Student: The target is an S-layer homology domain-containing protein from Butyricicoccus sp. AM05-1: MTPYPRQWAKRKGHLRFPFLFELLPFPNITREQLAAMLYRYAGEPDGVADLSAYTDAGSVSAYAEKAVQWCVKNGILTGKTSSTLAPKATATRAECAAMLQRFAAL

The starting antibody Fv is: VH: QVQLQQPGAEVVKPGASVRLSCKASGYTYKLPISNWVKQRPGQGLEWIGNIVLIFGKANHNEKFKSKATLTADTSSSTAYMQLSSLTSDDSAVYYCARNNIDEPEFKYWGQGTTLTVSS VL: DVQMTQSPASLSVSVGETVTITCRASENIDESLAWYQQKQGKSPQLLVYAADELEAGVPSRFSGSGSGTQYSLKINSLQSEDFGSYYCQHNFRLPLTFGSGTKLEIK

Co-folded model of the target and the binder:
Amino acid sequence: MTPYPRQWAKRKGHLRFPFLFELLPFPNITREQLAAMLYRYAGEPDGVADLSAYTDAGSVSAYAEKAVQWCVKNGILTGKTSSTLAPKATATRAECAAMLQRFAAL
Amino acid sequence: QVQLQQPGAEVVKPGASVRLSCKASGYTYKLPISNWVKQRPGQGLEWIGNIVLIFGKANHNEKFKSKATLTADTSSSTAYMQLSSLTSDDSAVYYCARNNIDEPEFKYWGQGTTLTVSS
Amino acid sequence: DVQMTQSPASLSVSVGETVTITCRASENIDESLAWYQQKQGKSPQLLVYAADELEAGVPSRFSGSGSGTQYSLKINSLQSEDFGSYYCQHNFRLPLTFGSGTKLEIK
């Protein structure tokens, strides 16, 4: 279960942005697909990250390789576990919201 | 500083369509949501709908779903609203207002476009 | 849809007085409520978000409060620049709806 971004949760236990999920275009988007969208939106900036700690880094699709590295470098995409990125896994709505918020905080 | 630019006025004939625009400047790494708000003379505010610019996904108040079509050009940070089959009831000021994906309140507002539907 | 009932519709007060404007939501909105000020001939401007959080640059004489279905905007020591219209808005779920507004006039 992916924790909500800090700005997402209200200080009194209520969601800060309770209808955000209604705004997402698809209920299921893969983690690498979302990284690619954010990377293109940012103007495809330079940035690489050392992904050697993730045993599944080789499964990242070719179209998403630069985007995943840039998103990991900037803290937008984090490991699903301590040793996996799970780039092909469907991001939950909570994970999508977290990645979007981290991007917007840059 | 984020600024939203709208044309000041539009005059159109009944039955026509018009496309209103709202262009933002001053953004870096923001994921804006553009909202449209109607205000008739001497009246309150009505939310028409919004569009999430990165996704191009529009959401409408059901009251306006057949009247308004929302689109966006993400590369220019511009949102558009096309109003169709115009009548005098559509004469109003139309504001664009923006929030970002992480905060739902409308922090940024354009100065509004005054639409006059006149024979 | 969430309906917002705002009162009073209008208010005549003097500079220096304290004003309270209220909004009632037709259902619990979990403090997902904003207040906007609209001066005559201008666009609205955000004053308060999340029921009780003051937007940056807004004078501390403004405050918001409330929970559940009942919310208030308070203006202490009213200044001449505070006249205009005030709107609440819920942002709990789509569609977003505004209160009908309160016109604040200087006596």

Tutor: All structures and binding changes here come from computation, not measurement.

Student: I number each chain sequentially, prefixing antibody residues H: (heavy) or L: (light) and leaving target residues bare. What does L:phenylalanine 92 to tyrosine do?

Tutor: L:Phe92, in CDR-L3, rests on Pro18. Predicted affinity is about unchanged, so the starting design remains the parent. Tyrosine only grazes Pro18 and Phe19, and its hydroxyl apparently adds little.

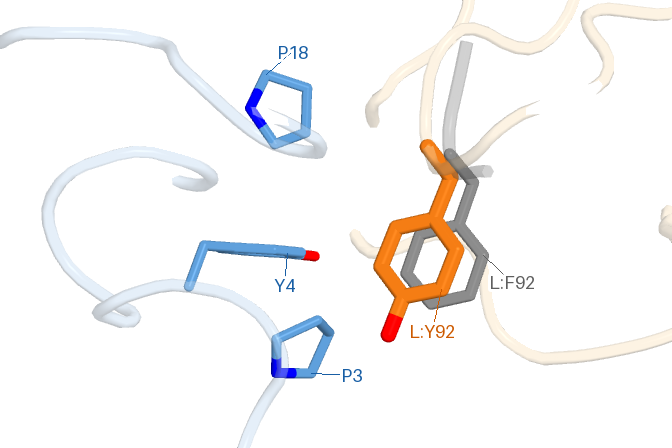
L:phenylalanine 92 (gray) to tyrosine (orange), with target residues Pro3, Tyr4 and Pro18 in blue. The close-ups each come from a single predicted structure, whose polar contacts are dashed; only those that persist from model to model count as bonds in the text.

Student: And H:phenylalanine 55 to isoleucine?

Tutor: This CDR-H2 ring contacts Pro25, Met37 and Leu100. The candidate is a poorer predicted binder. It docks differently, with isoleucine against Phe26, Gln33 and Met37, suggesting that the broad ring helps seat the antibody.

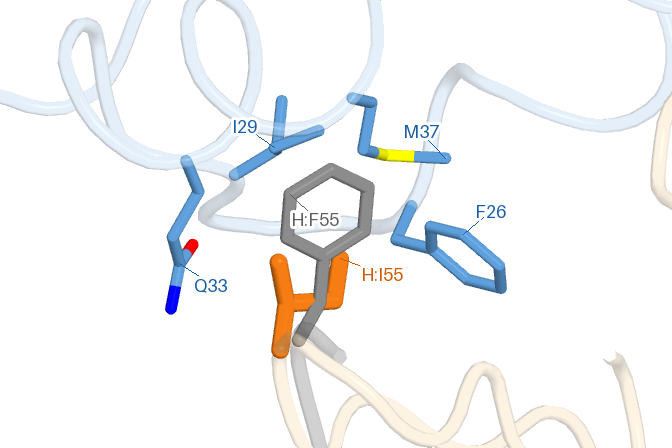
H:phenylalanine 55 to isoleucine near Phe26, Gln33 and Met37, with the parent overlaid on the new pose.

Student: What about H:aspartate 102 to phenylalanine?

Tutor: H:Asp102, in CDR-H3, skims Phe17, Gln101 and Ala104. Predicted affinity increases, and this becomes the parent. The ring lies against Pro5, Phe17, Leu100 and Gln101, probably covering a largely nonpolar patch that suits a carboxylate poorly.

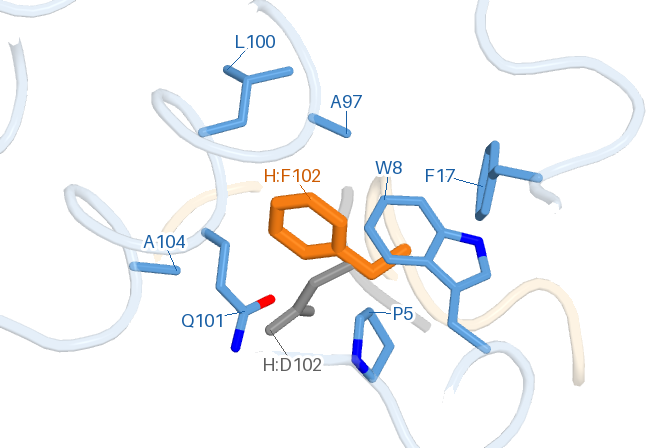
H:aspartate 102 to phenylalanine, among Pro5, Phe17, Leu100 and Gln101.

Student: Suppose H:phenylalanine 102 to asparagine comes with L:serine 32 to asparagine?

Tutor: The ring has those four partners, while L:Ser32, in CDR-L1, hydrogen-bonds to Gln7. By the model, this candidate is less likely to bind. H:Asn102 meets Trp8 and L:Asn32 meets Pro18. Losing the ring is a plausible cause, though the mutations come together.

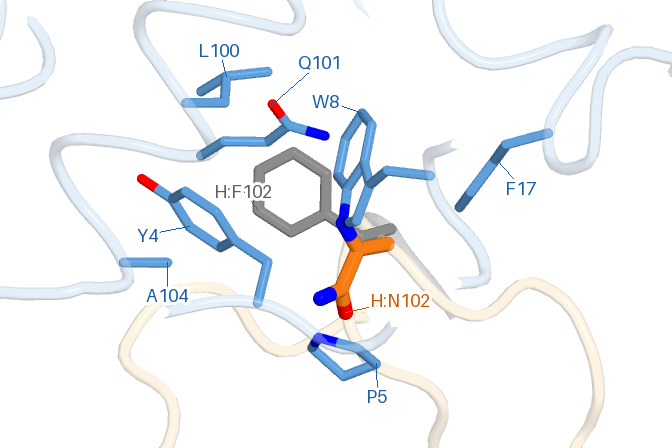
H:phenylalanine 102 to asparagine, with Trp8, Phe17 and Leu100.

Student: How does H:glutamate 105 to proline fare?

Tutor: This CDR-H3 glutamate forms a salt bridge with Arg6. Predicted affinity decreases sharply. Proline makes no lasting contact and the antibody shifts, perhaps through both the lost charge and a constrained backbone.

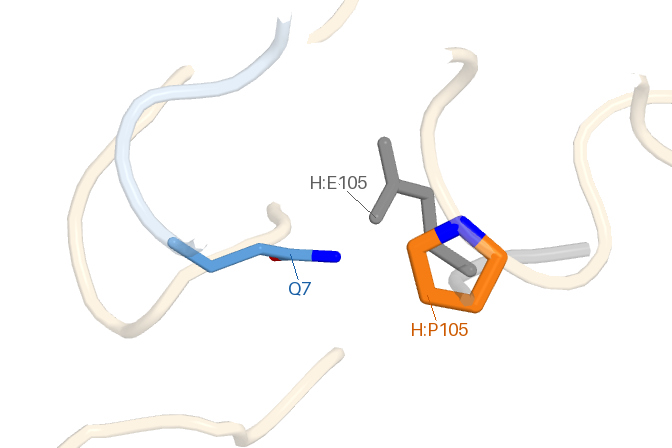
H:glutamate 105 to proline near Gln7, with the parent overlaid on the new pose.

Student: And H:proline 32 to lysine?

Tutor: H:Pro32, in CDR-H1, brushes Tyr41. The result is a poorer predicted binder. Lysine brushes Tyr41 too, so the contacts here don't explain it.

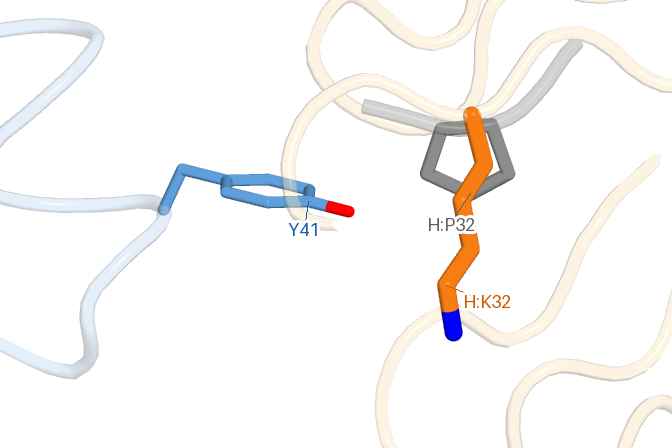
H:proline 32 to lysine, beside Tyr41.

Student: What happens with H:leucine 53 to proline?

Tutor: H:Leu53, in CDR-H2, has no stable target contact. This candidate is a better predicted binder and becomes the parent. Proline just reaches Tyr41, H:Leu31 settles against that ring, and L:Glu31 pairs with Lys12, although some contacts with Leu23 and Leu100 disappear. Proline may hold the loop in a useful shape.

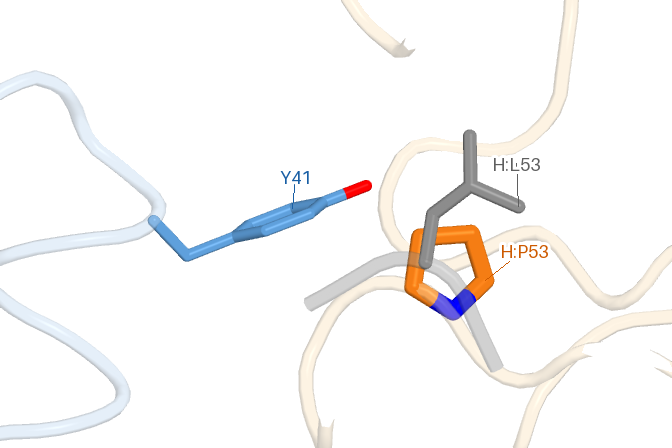
H:leucine 53 to proline, beside Tyr41.

Student: How about H:isoleucine 54 to methionine with L:serine 32 to alanine?

Tutor: H:Ile54, in CDR-H2, leans on Tyr41, and L:Ser32 grazes Arg16 and Pro18. Predicted affinity decreases. Methionine reaches Leu38, Tyr41 and Leu100, while alanine skims Pro18. The wider contact doesn't explain the decline, and either mutation could be responsible.

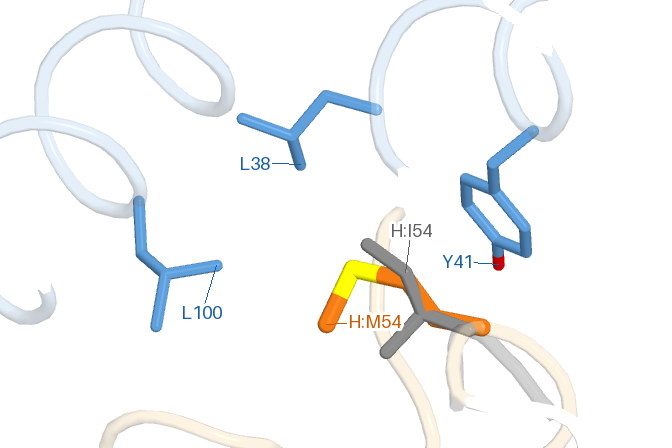
H:isoleucine 54 to methionine, with Leu38, Tyr41 and Leu100.

Student: And H:proline 32 to leucine?

Tutor: The proline still touches Tyr41 lightly. The model makes this candidate less likely to bind. Leucine finds no regular partner, H:Lys30 loses its packing against Ala104, and H:Leu31 leaves Tyr41. Since lysine is also disfavored, proline probably shapes the loop for its neighbors.

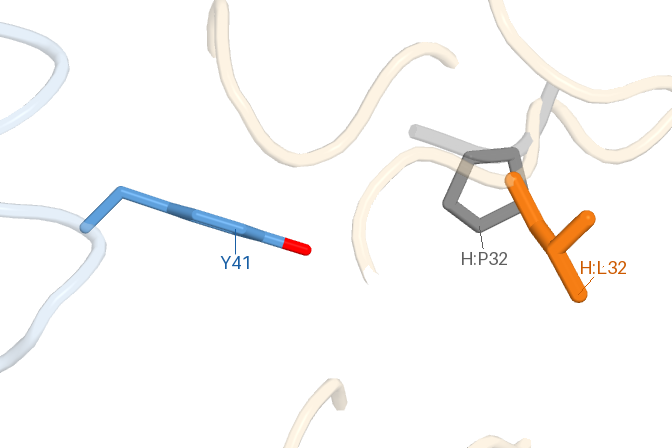
H:proline 32 to leucine, with Tyr41.

Student: What does L:aspartate 30 to glutamine do?

Tutor: This CDR-L1 aspartate hardly reaches Arg16. Predicted affinity holds level, and the parent stays. Glutamine meets His14, while L:Glu31 swaps its Lys12 salt bridge for a hydrogen bond to His14, possibly an even trade.

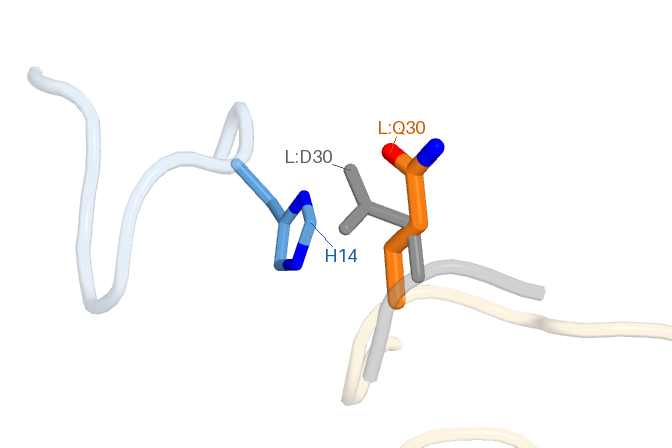
L:aspartate 30 to glutamine, near His14.

Student: And H:phenylalanine 102 to tyrosine?

Tutor: In this parent, the ring contacts Trp8, Leu100, Gln101 and Ala104. Tyrosine gives a poorer predicted binder. It gains a backbone hydrogen bond with Trp8 but loses Leu100, and the L:Glu31 bridge to Lys12 goes. The hydroxyl may fit this nonpolar patch badly.

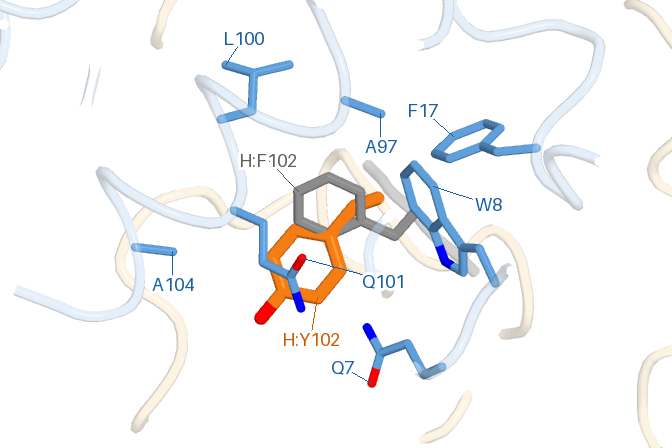
H:phenylalanine 102 to tyrosine, among Trp8, Leu100, Gln101 and Ala104.

Student: What about L:tyrosine 49 to valine?

Tutor: This framework residue has no consistent target contact. Predicted affinity is much the same, so the parent is kept. Valine only brushes Arg16, suggesting a peripheral position.

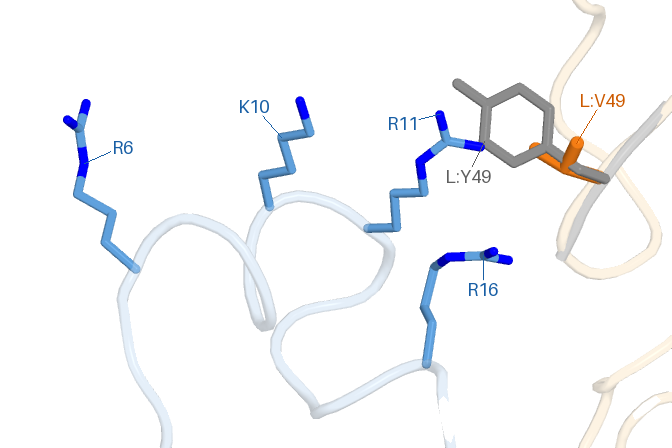
L:tyrosine 49 to valine, with Arg6, Lys10, Arg11 and Arg16.

Student: Suppose H:isoleucine 33 to valine comes with H:lysine 57 to serine?

Tutor: H:Ile33, in CDR-H1, grazes Phe17 and Leu23, and H:Lys57, in CDR-H2, hydrogen-bonds to the backbone of Glu22 and Leu24. Predicted affinity increases, and both mutations enter the parent. Both new residues skim Leu23, and serine also Pro25. H:Ile101 gains Leu23 and L:Arg93 gains Glu22, while contacts with Trp8, Phe17 and Pro18 are lost elsewhere. Smaller side chains may let the loops resettle, but neither mutation can be credited alone.

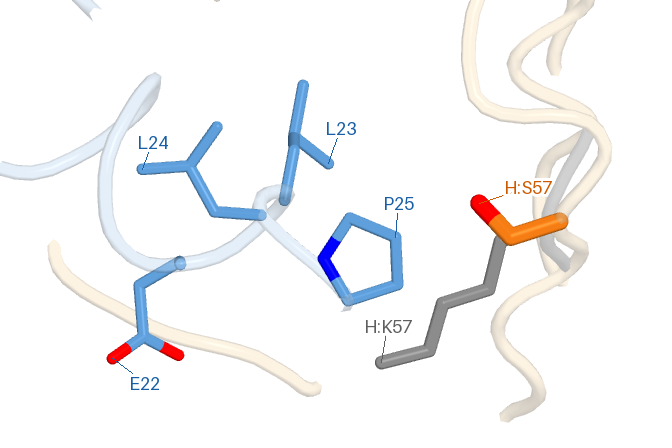
H:lysine 57 to serine, alongside Glu22, Leu23, Leu24 and Pro25.

Student: And L:serine 32 to asparagine by itself?

Tutor: The serine now lightly touches Arg11. By the model, the candidate is about as likely to bind, and the parent stays. Asparagine grazes Pro18. This hints that its earlier pairing suffered from losing H:Phe102, although the parent differs.

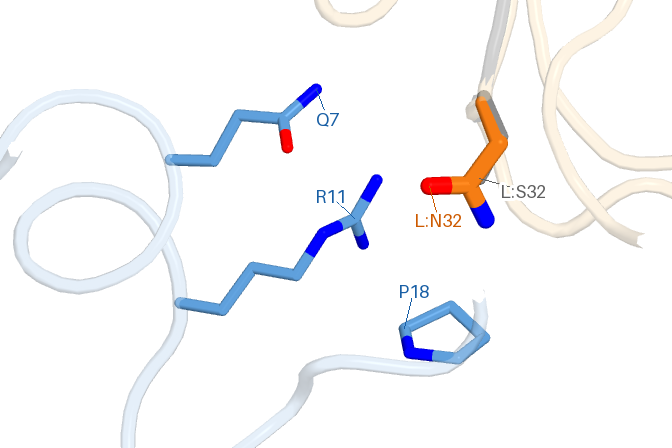
L:serine 32 to asparagine, with Gln7, Arg11 and Pro18.

Student: How about H:asparagine 50 to phenylalanine with L:tyrosine 49 to asparagine?

Tutor: H:Asn50, in CDR-H2, skims Leu23, and L:Tyr49 has no regular partner. This is a poorer predicted binder. The new ring presses on Leu23 and L:Asn49 stays unengaged, but H:Phe55 loses Leu100 and L:Leu94 loses its hydrogen bond to Glu22. Crowding is possible, though neither mutation is isolated.

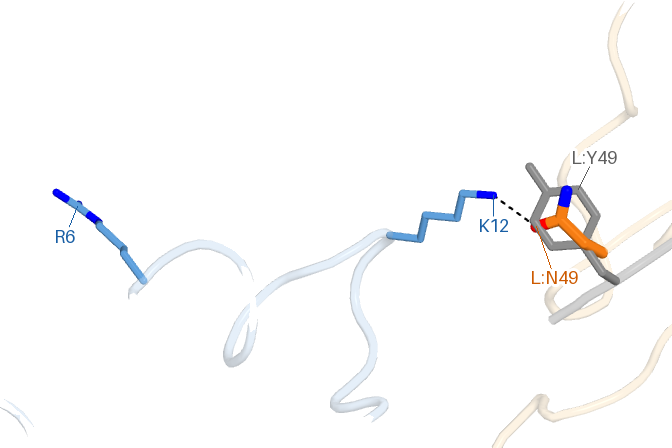
L:tyrosine 49 to asparagine, with Arg6 and Lys12.

Student: And H:valine 52 to threonine with H:phenylalanine 102 to leucine?

Tutor: H:Val52, in CDR-H2, rests on Leu23, and the ring contacts Leu20, Leu100, Gln101 and Ala104. Predicted affinity decreases. Threonine only grazes Leu23, while leucine reaches Phe17, Leu20, Ala97, Leu100 and Gln101. The cost could come from a hydroxyl beside Leu23, the missing ring, or both.

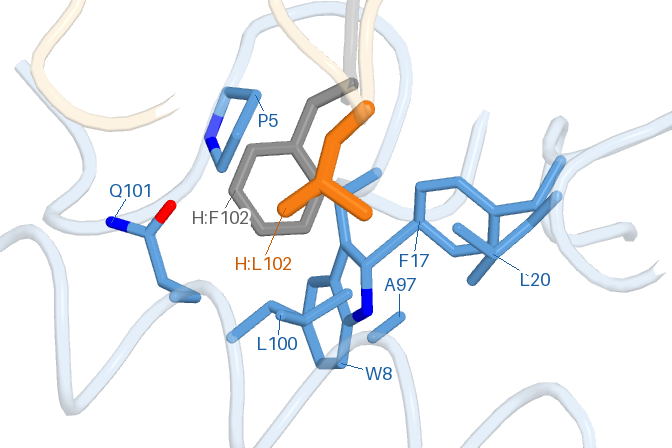
H:phenylalanine 102 to leucine, among Phe17, Leu20, Ala97, Leu100 and Gln101.

Student: What about H:isoleucine 54 to aspartate with L:tyrosine 49 to phenylalanine?

Tutor: H:Ile54 lies against Met37 and Tyr41, while L:Tyr49 remains unengaged. The candidate is far less likely to bind, by the model. Aspartate forms a salt bridge with Arg40, L:Phe49 brushes Arg16, and the antibody shifts, with H:Lys30 losing its hold on Tyr41, Ala104 and Leu106. Charge in a hydrophobic site is the likelier cause, though it isn't tested alone.

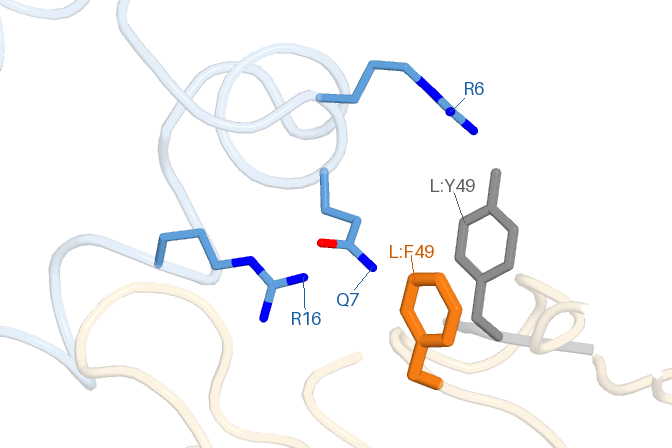
L:tyrosine 49 to phenylalanine near Arg6, Gln7 and Arg16, with the parent overlaid on the new pose.

Student: And L:glutamate 53 to arginine?

Tutor: This CDR-L2 glutamate just reaches Lys10. Predicted affinity hardly moves, and the parent stays. Arginine makes no persistent contact, so charge here seems to matter little.

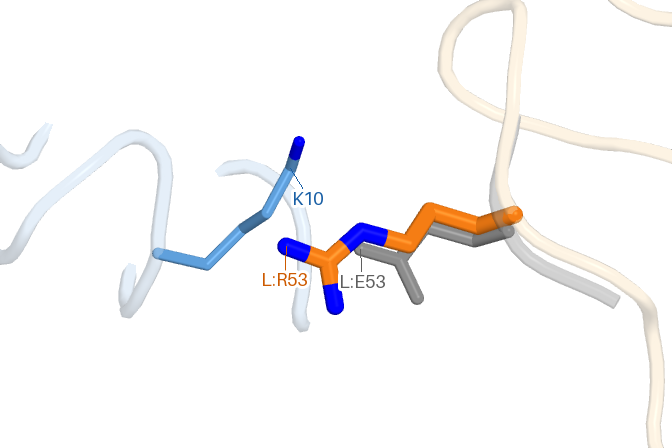
L:glutamate 53 to arginine, with Lys10.

Student: Which design is best overall?

Tutor: It combines H:aspartate 102 to phenylalanine, H:leucine 53 to proline, H:isoleucine 33 to valine and H:lysine 57 to serine. It is a far better predicted binder than the start, with a confidently modelled interface: VH: QVQLQQPGAEVVKPGASVRLSCKASGYTYKLPVSNWVKQRPGQGLEWIGNIVPIFGSANHNEKFKSKATLTADTSSSTAYMQLSSLTSDDSAVYYCARNNIFEPEFKYWGQGTTLTVSS VL: DVQMTQSPASLSVSVGETVTITCRASENIDESLAWYQQKQGKSPQLLVYAADELEAGVPSRFSGSGSGTQYSLKINSLQSEDFGSYYCQHNFRLPLTFGSGTKLEIK

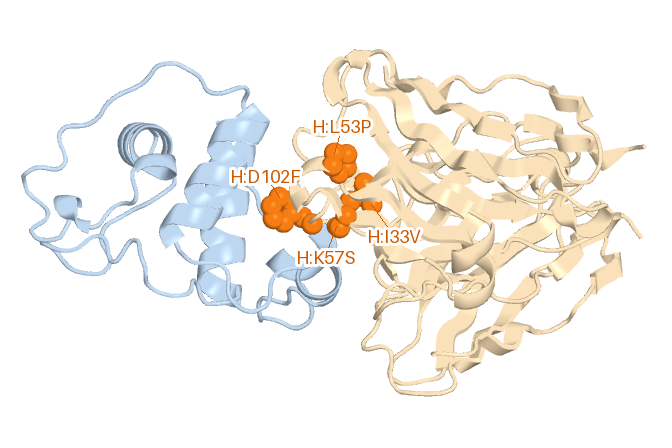
The final complex, with the target pale blue, the binder pale orange and mutated side chains as orange spheres.

Student: What does this target want from a binder?

Tutor: The predictions favor hydrophobic heavy-chain residues over Leu20, Leu23, Met37, Tyr41 and Leu100: phenylalanine at H:55 and H:102, supported by the aliphatic H:Leu31, H:Val52, H:Ile54 and H:Ile101. Around them, H:Lys30 hydrogen-bonds with Tyr41 and Leu106, L:Leu94 does so with Glu22, and L:Glu31 pairs with Lys12. They also favor proline at H:32 and H:53, glutamate at H:105, and the smaller H:Val33 and H:Ser57 together.

They disfavor proline at H:105, isoleucine at H:55, polar groups at H:102 and probably negative charge at H:54, while the light-chain mutations tried alone make little predicted difference.